A surface that mixes oily side chains, exposed backbone and charged groups poses an awkward chemical problem: a binder has to cover the nonpolar parts without stranding the polar ones away from water. The site here is such a surface, on a putative SPP1-family phage head-tail adaptor from Bacillota, and the binder is a nanobody. All structures and shifts in binding described here come from computation, and none has been measured.

Target sequence, possibly a single domain: MYNEIIKLRKIDRTYDEVGEPIETSTEIEVYAKILSIGQQEFYMAHTAGLKPELKFEIADYLDYQNESEIEHEGKIYRVLKTYRKSSKALEITVYGGVDLATS

Starting nanobody: QVQLQESGGGLVQPGGSLRLSCAASGSDSAPKNVGWYRQAPGKQREPVAISRLFNEPTYAEPVKGRFTISRDNAQNKVYLQMNSLKPEDTAVYYCWLEEPYSRSDSWGQGTQVTVSS

Modelled complex:
Amino acid sequence: MYNEIIKLRKIDRTYDEVGEPIETSTEIEVYAKILSIGQQEFYMAHTAGLKPELKFEIADYLDYQNESEIEHEGKIYRVLKTYRKSSKALEITVYGGVDLATS
Amino acid sequence: QVQLQESGGGLVQPGGSLRLSCAASGSDSAPKNVGWYRQAPGKQREPVAISRLFNEPTYAEPVKGRFTISRDNAQNKVYLQMNSLKPEDTAVYYCWLEEPYSRSDSWGQGTQVTVSS
């Protein structure tokens, strides 16, 4: 069931001694499955002017460390929200997908 | 491009309060994340309080319980209520927002907060 591969991307922004931003990232690969985006979840995001695109489920919520981005099939998405579905599983809703070469 | 304008900074005695305001213009959608960073002289700019759409706000540990962020999406404003101010809160405070579909952040020009007896 968990046969999609996604990369959880953590983006850390700090500033050097002269005030210039420094951006670093780390990635981990996890297995996921794709879920349907619920009707109410879609409405809530849409009233804020955002369009959710995909929803993933990962089997172990401990694999998620508040990453802000997910890569899937050559696109980078932003995390909109997470929801702890069960004692272990985590749902992750994403939006704003862009191809890696264009961002 | 979103433009951000801070107000409400100033000089205050220890134990006092200030309320910072930030007005955003130039965007048709609510930002995903919006809030406040600060930078003291000789230090790195650090997050202070971030309001997150659909999630609880986050606060830097030194300000928890003293600062409260709030957000008015209808007026495109964000506020930082700063209570029980301490000299270590002295810094330039920057309004910050993460554009929902851009990879760039937007920053205000900053407002000085000075806590001194």

Numbering runs sequentially along each chain, not by an antibody scheme. In the starting model, the nanobody's CDR1 and CDR2 loops meet the target's Met44 to Ala48 helix and nearby Leu50 and Leu80. CDR3 covers the target's Tyr95 and pairs with its Arg13, Glu69 and Arg78, while the framework rests on its Tyr15. Each trial alters the working design, the best so far, and every change is to the binder.

Trial 1 makes p.Asn55Leu in CDR2, and predicted binding is weaker. Asn55 only grazes the target's Leu80 and Lys81, and the variant cannot be placed with confidence. Leucine has a similar size but no amide, so the position may prefer a polar group. The change is dropped.

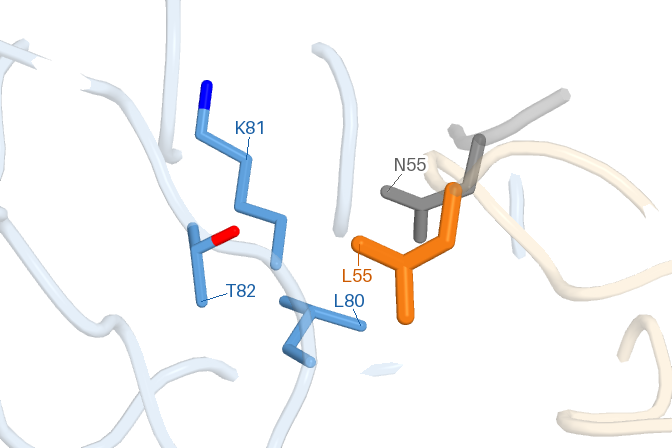
The change p.Asn55Leu near target Leu80, Lys81 and Thr82, with the old side chain gray, the new one orange and target residues blue. The close-ups each come from a single predicted structure, whose polar contacts are dashed; some don't hold up in repeat predictions, and the text doesn't count them.

In trial 2, p.Leu53Val in CDR2 is expected to hurt. Leu53 lies against the target's Ala48 and Leu50. No reliable pose emerges for valine, which is shorter and may not reach this nonpolar pair. Leucine stays.

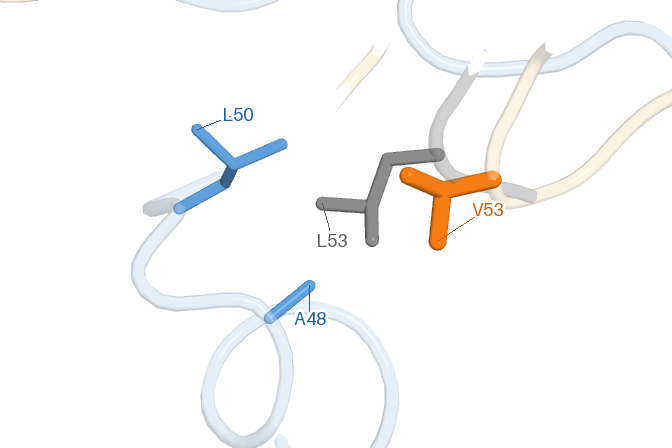
The change p.Leu53Val beside target Ala48 and Leu50.

Trial 3 pairs p.Phe54Tyr with p.Glu98Tyr, and computed binding goes down. Phe54 in CDR2 covers the target's Met44, Ala45 and Leu80, while Glu98 in CDR3 forms a salt bridge with its Arg78. Removing that negative charge is a plausible cost, but the pose is uncertain and the two effects cannot be separated. Neither change is kept.

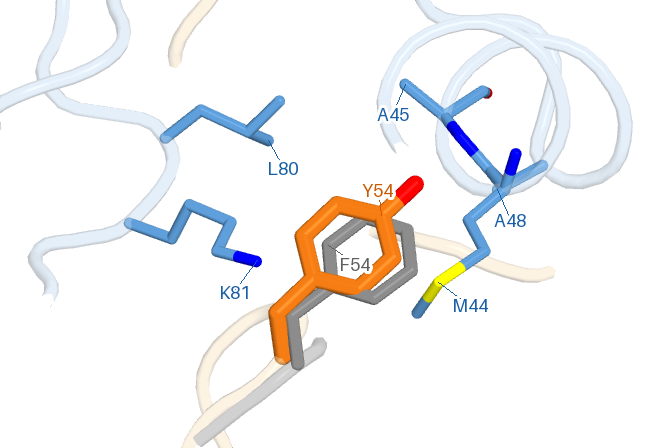
The change p.Phe54Tyr, overlaid on the earlier pose, with target Met44, Ala45 and Leu80.

Trial 4 combines p.Ala30Ser, p.Leu53Val and p.Ser102Arg, which together are expected to reduce affinity. Ala30 in CDR1 touches the target's Ala48 and shares a backbone hydrogen bond with it. Ser102 in CDR3 brushes the target's Arg78, where another arginine could be repelled. The new arrangement is unresolved, and since Val53 is already unfavorable alone, little can be inferred about its companions. The set is discarded.

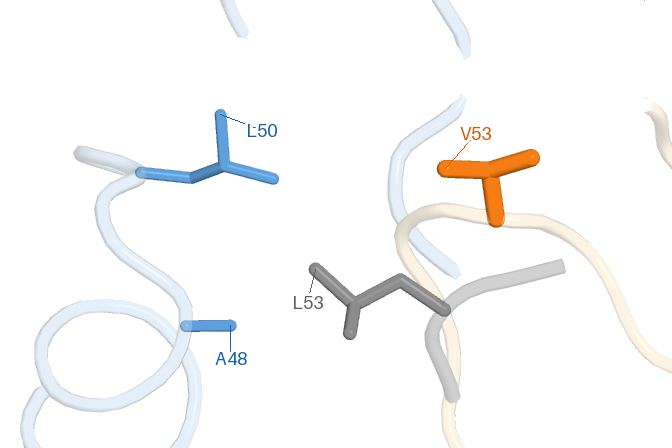
The change p.Leu53Val with target Ala48 and Leu50.

With p.Lys32Ala and p.Pro100Ile in trial 5, predicted binding is weaker. Lys32 in CDR1 lies across the target's Leu80 and Tyr95. Pro100 in CDR3 contacts the target's Leu50, and its backbone hydrogen-bonds to Tyr95. Alanine removes most of a contacting side chain and isoleucine removes proline's backbone restraint. Either could matter, but there is no dependable model to check, and the working design stands.

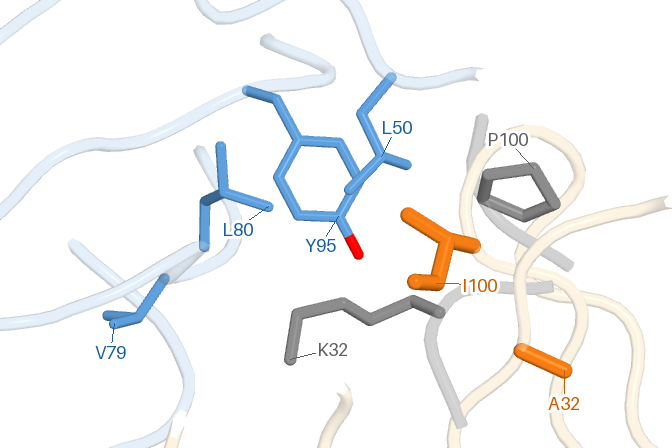
The changes p.Pro100Ile and p.Lys32Ala near target Leu50, Leu80 and Tyr95.

Trial 6 introduces p.Phe54Tyr, p.Glu98Asp and p.Ser102Val, a combination expected to hurt. Aspartate retains the charge of Glu98 but may be too short to reach the target's Arg78, and valine removes a hydroxyl near that same arginine. No clear pose results, so the changes are set aside. Tyr54 has again been tested alongside the loss of Glu98, leaving its own effect unknown.

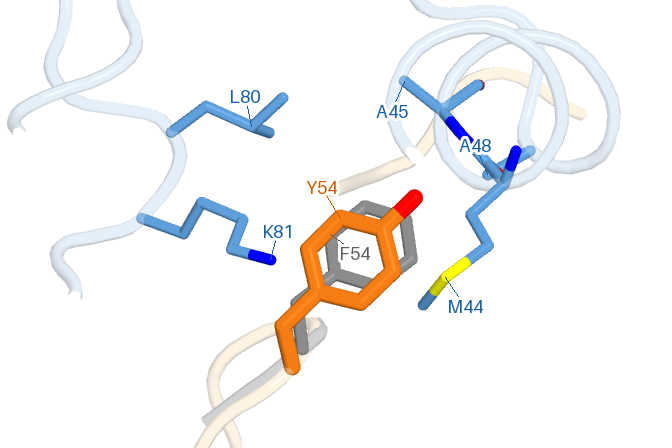
The change p.Phe54Tyr, superimposed on the earlier pose, near target Met44, Ala45 and Leu80.

Computed binding goes down in trial 7, with p.Ser29Asp, p.Leu53Phe and p.Pro100Glu. Ser29 in CDR1 touches the target's Gly49, and both Leu53 and Pro100 contact its Leu50. The variant brings two acids and a bulky ring to a largely nonpolar patch. That may be a poor match, though its placement is too uncertain to single out a cause. None is retained.

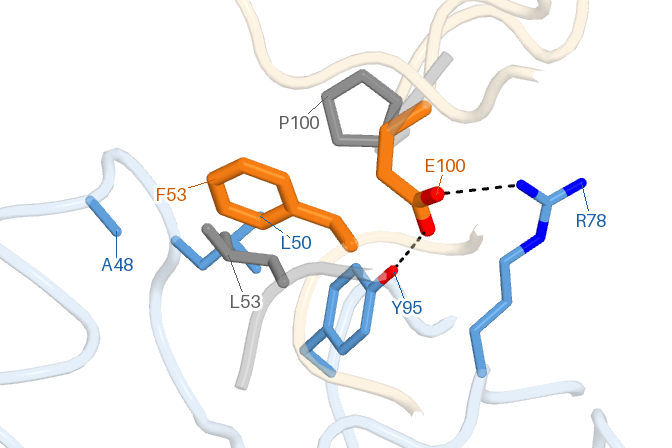
The changes p.Pro100Glu and p.Leu53Phe with target Ala48, Leu50, Arg78 and Tyr95.

Trial 8 tests p.Ser29Leu alone, and it is expected to reduce affinity. The small serine sits against the target's Gly49, which offers backbone but no side chain to pack with. Leucine may be too bulky there, although no trustworthy pose confirms this. Serine remains.

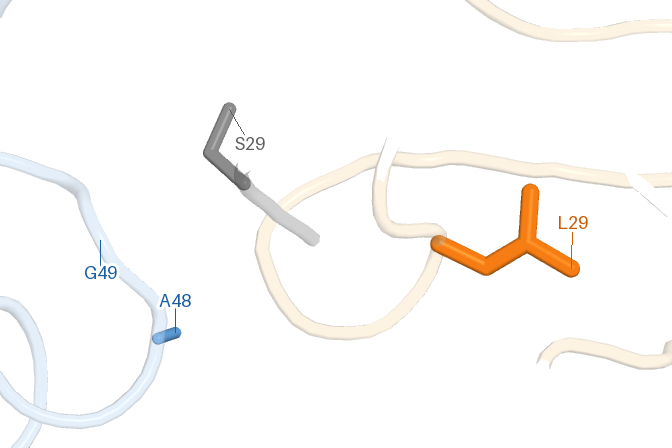
The change p.Ser29Leu, laid onto the earlier pose, beside target Ala48 and Gly49.

In trial 9, p.Phe54Leu, p.Pro100Leu and p.Ser102Gly leave predicted binding weaker. The aromatic face covering the target's Met44, Ala45 and Leu80 disappears, while losing proline and adding glycine probably loosens CDR3. The complex is not modelled convincingly, and the three changes are abandoned together.

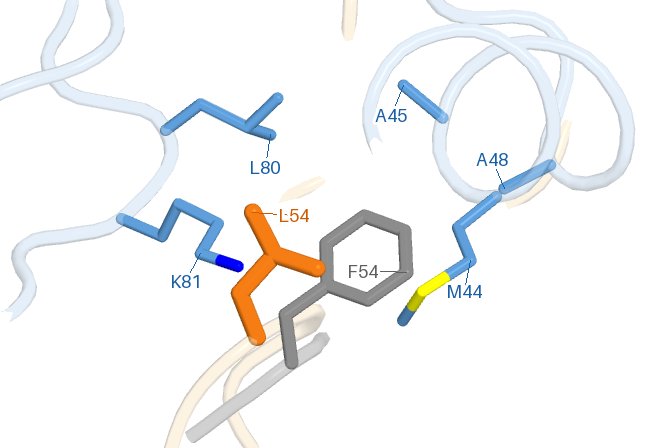
The change p.Phe54Leu, placed on the earlier pose, with target Met44, Ala45 and Leu80.

Trial 10 brings p.Lys32Leu and p.Pro100Val, and computed binding goes up. Where Lys32 touched the target's Leu80 and Tyr95, Leu32 meets Leu50 and Tyr95, putting an uncharged side chain into a hydrophobic patch. Val100 packs against the same pair but lacks the earlier backbone bond to Tyr95. Elsewhere, binder Asn55 gains a hydrogen bond to the backbone of target Thr82, and binder Glu99 bonds through its backbone to Arg78. Binder Ala30 and Tyr37 lose their contacts with Ala48 and Tyr15, respectively. Both changes enter the working design, their separate contributions unknown.

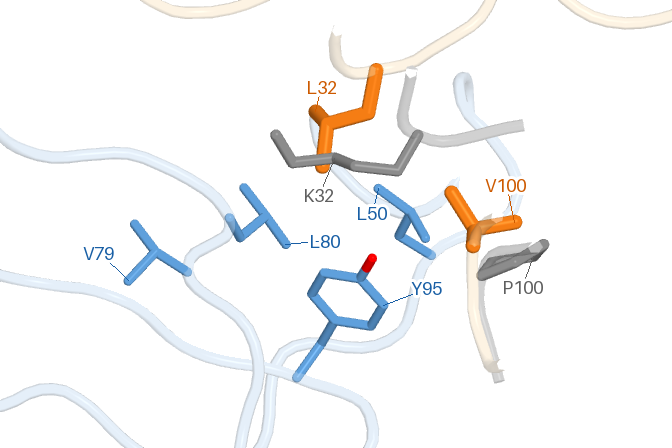
The changes p.Lys32Leu and p.Pro100Val among target Leu50, Leu80 and Tyr95.

Trial 11 applies p.Arg52Thr and p.Arg103Tyr, and predicted binding is much weaker. Arg52 in CDR2 lightly touches the target's Asn66 and Thr82. Arg103 in CDR3 forms a salt bridge with the target's Glu69, despite lying near its positive Arg9. Tyrosine cannot replace that ion pair, which may explain the drop, but the pose is indeterminate and neither change is isolated. Both arginines stay.

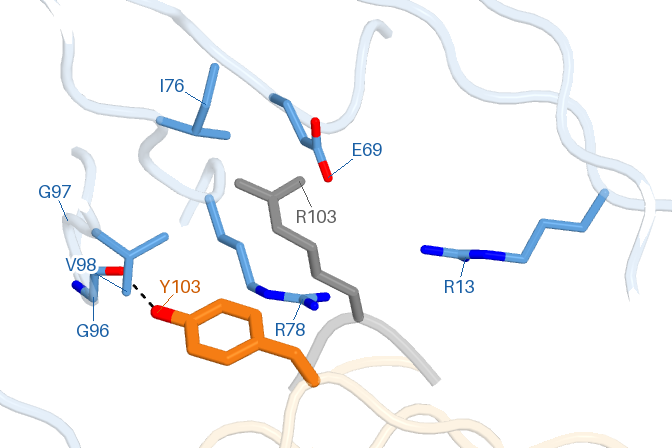
The change p.Arg103Tyr near target Arg13, Glu69 and Arg78.

In trial 12, the reversion p.Val100Pro is expected to enhance affinity. Proline covers the target's Leu50 and Tyr95 just as valine does, so its advantage may lie in stiffening the loop. Binder Arg52 gains a hydrogen bond to target Asn66, although Glu98 loses its salt bridge with Arg78 and Arg103 approaches the like-charged Arg13. Proline is carried forward. The working design now differs from the start only by Leu32, which credits that leucine with the net predicted gain.

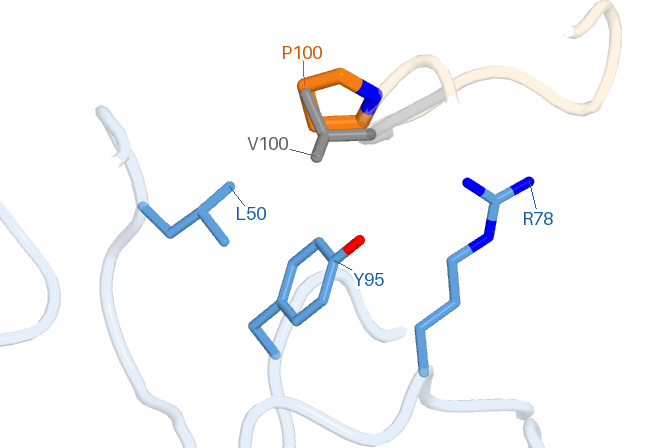
The change p.Val100Pro with target Leu50, Arg78 and Tyr95.

Trial 13 makes p.Glu99Trp in CDR3, and computed binding goes down sharply. The backbone hydrogen bond to target Arg78 survives, and the large ring finds no target partner. Binder Leu32 loses Leu50 and Arg52 loses Asn66, yet Glu98 regains its salt bridge and Gln39 bonds to the backbone of target Asp16. These mixed shifts do not explain so large a fall. Glutamate is kept.

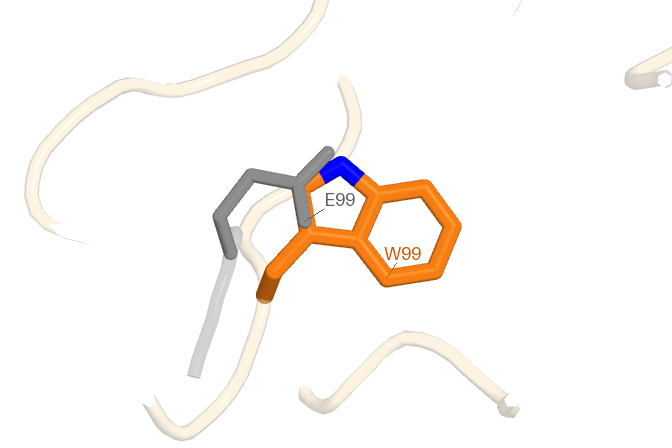
The change p.Glu99Trp, with no target residue close enough to be drawn.

The single change in trial 14, p.Phe54Val, is expected to hurt badly. Phe54 spans the target's Met44 and Ala45 on the helix and Leu80 and Lys81 on a strand. The variant has no credible pose. Valine is also hydrophobic, so the likely shortfall is reach and surface area, and the ring stays.

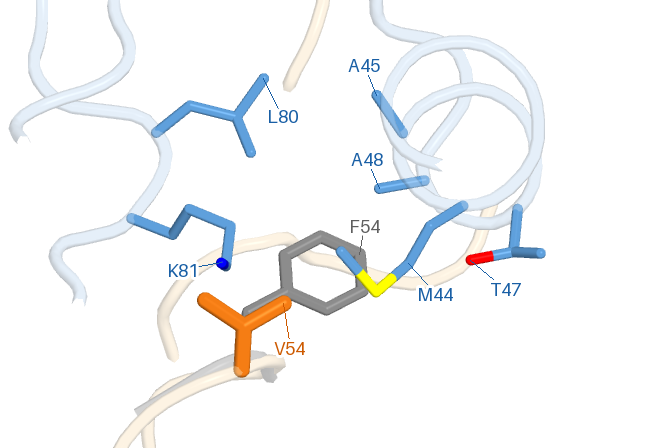
The change p.Phe54Val, overlaid on the earlier pose, near target Met44, Ala45, Leu80 and Lys81.

Trial 15 tries p.Asp105Glu in CDR3, which is expected to help. Aspartate forms a salt bridge with the target's Arg13, whereas the longer glutamate hydrogen-bonds to its Tyr15. In the binder framework, Tyr37 returns to Tyr15 and Gln44 meets target Ile22, while in CDR3 the backbones of Glu99 and Ser102 release Arg78. The added reach may seat the nanobody better along the Tyr15 strand. Glu105 joins the working design.

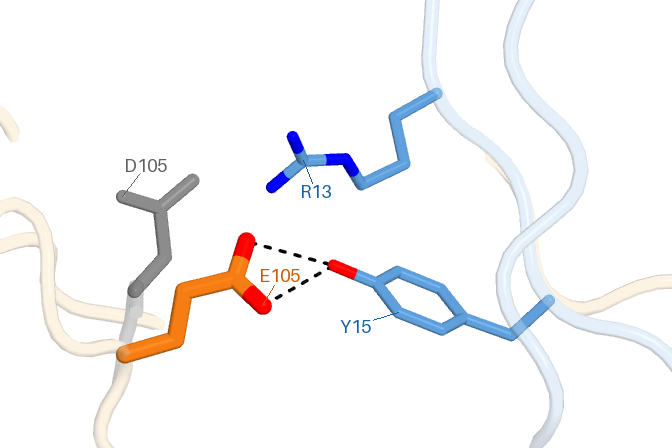
The change p.Asp105Glu beside target Arg13 and Tyr15.

With p.Ala30Ile, p.Phe54Tyr and p.Asn55Gln in trial 16, predicted binding is stronger. Ala30 is by now scarcely touching the target's Ala48, whereas Ile30 packs against its Thr47 and shares a backbone hydrogen bond with it. Tyr54 keeps a ring over target Met44, Leu80 and Lys81 and adds a hydrogen bond to the Met44 backbone. Gln55 gives up asparagine's bonds to the backbone of target Leu80 and Thr82, but still bonds to Thr82 and now reaches Tyr64. Binder Glu98 loses a salt bridge with Arg78.

All three changes are adopted, with shared credit. Tyrosine evidently can fit at position 54, so trials 3 and 6 may reflect the accompanying changes or the different background.

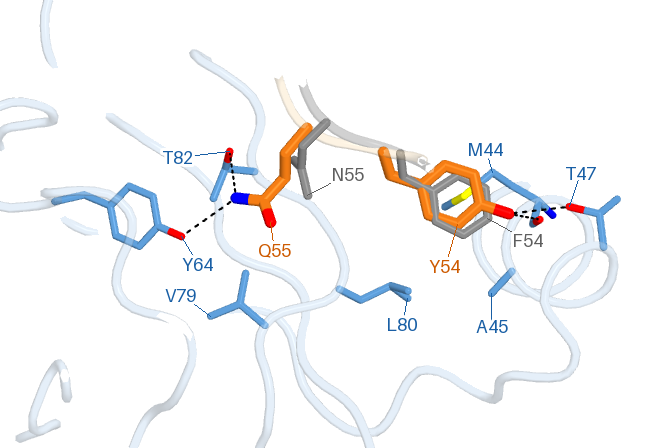
The changes p.Phe54Tyr and p.Asn55Gln with target Met44, Tyr64, Leu80 and Thr82.

Trial 17 combines p.Leu53Lys, p.Tyr101Ser and p.Glu105Leu, and is expected to reduce affinity greatly. Leu53 now only skims the target's Ala48. Tyr101 in CDR3 covers the target's Leu50, Tyr95 and Gly96 and hydrogen-bonds to the Lys51 backbone, while Glu105 engages both Arg13 and Tyr15. Serine lacks the ring and leucine lacks the charge, so several losses are plausible, though no firm pose distinguishes them. The working design is unchanged.

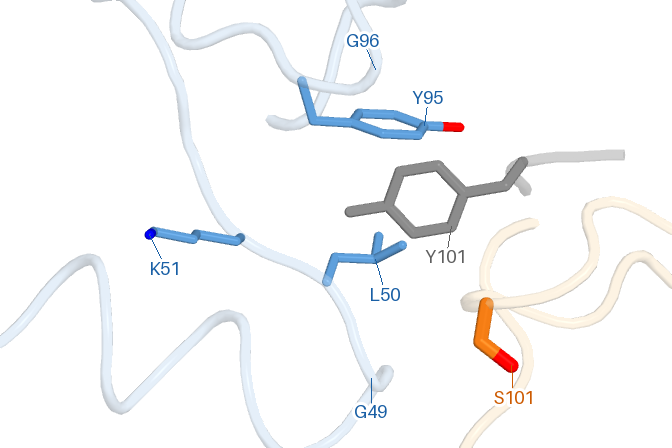
The change p.Tyr101Ser, laid onto the earlier pose, near target Leu50, Lys51, Tyr95 and Gly96.

In trial 18, p.Ser29Arg and p.Tyr54Asn make predicted binding far weaker. Ser29 sits at the fringe of the target's Thr47 to Gly49 stretch, where arginine would add bulk and charge. Asparagine can donate a hydrogen bond but cannot match tyrosine's coverage of target Met44 and Leu80. This echoes the valine result, although the pose is unreliable and the blame may be shared. Neither change is taken.

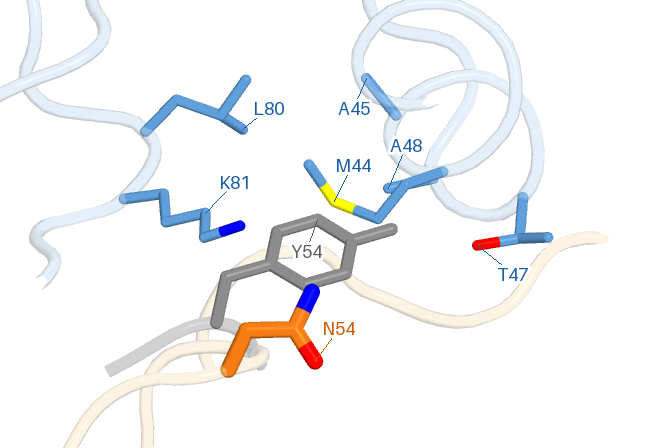
The change p.Tyr54Asn, superimposed on the earlier pose, with target Met44, Ala45, Leu80 and Lys81.

The best design overall is the one from trial 16, carrying p.Ala30Ile, p.Lys32Leu, p.Phe54Tyr, p.Asn55Gln and p.Asp105Glu. Its predicted binding is far stronger than that of the start, and its interface is modelled with confidence.

Final nanobody: QVQLQESGGGLVQPGGSLRLSCAASGSDSIPLNVGWYRQAPGKQREPVAISRLYQEPTYAEPVKGRFTISRDNAQNKVYLQMNSLKPEDTAVYYCWLEEPYSRSESWGQGTQVTVSS

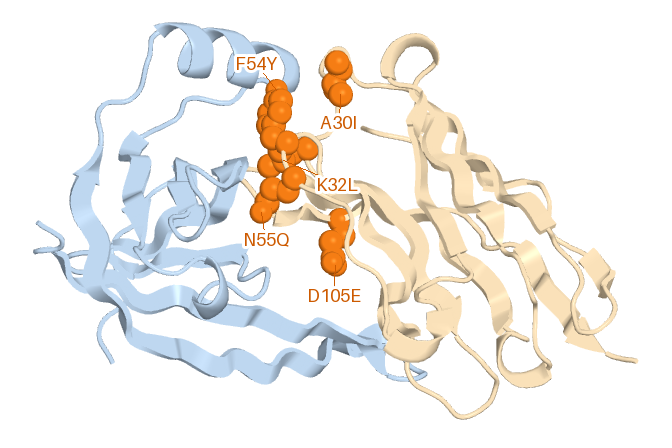
The whole final complex, with the target pale blue, the binder pale orange and side chains that differ from the start shown as orange spheres.

The predictions favor a hydrophobic center over the target's Leu50, Leu80 and Tyr95, supplied by binder Leu32, Pro100 and Tyr101. They also favor an aromatic ring at binder position 54, bridging the Met44 helix and the Leu80 strand. The evidence is clearest for Leu32, Pro100 and that ring, each isolated by a comparison, while Ile30 against target Thr47 is supported only as part of a group.

Around the center, the models prefer polar side chains with enough reach: binder Gln55 for target Tyr64 and Thr82, Arg52 for Asn66, Arg103 for Glu69, and Glu105 for Arg13 and Tyr15. The salt bridge from binder Glu98 to target Arg78 appears dispensable. On the binder, the predictions argue against valine at 53 or 54, leucine at 29 or 55, tryptophan at 99 and replacing Pro100. Added hydrophobicity looks useful only where the target offers a matching nonpolar surface.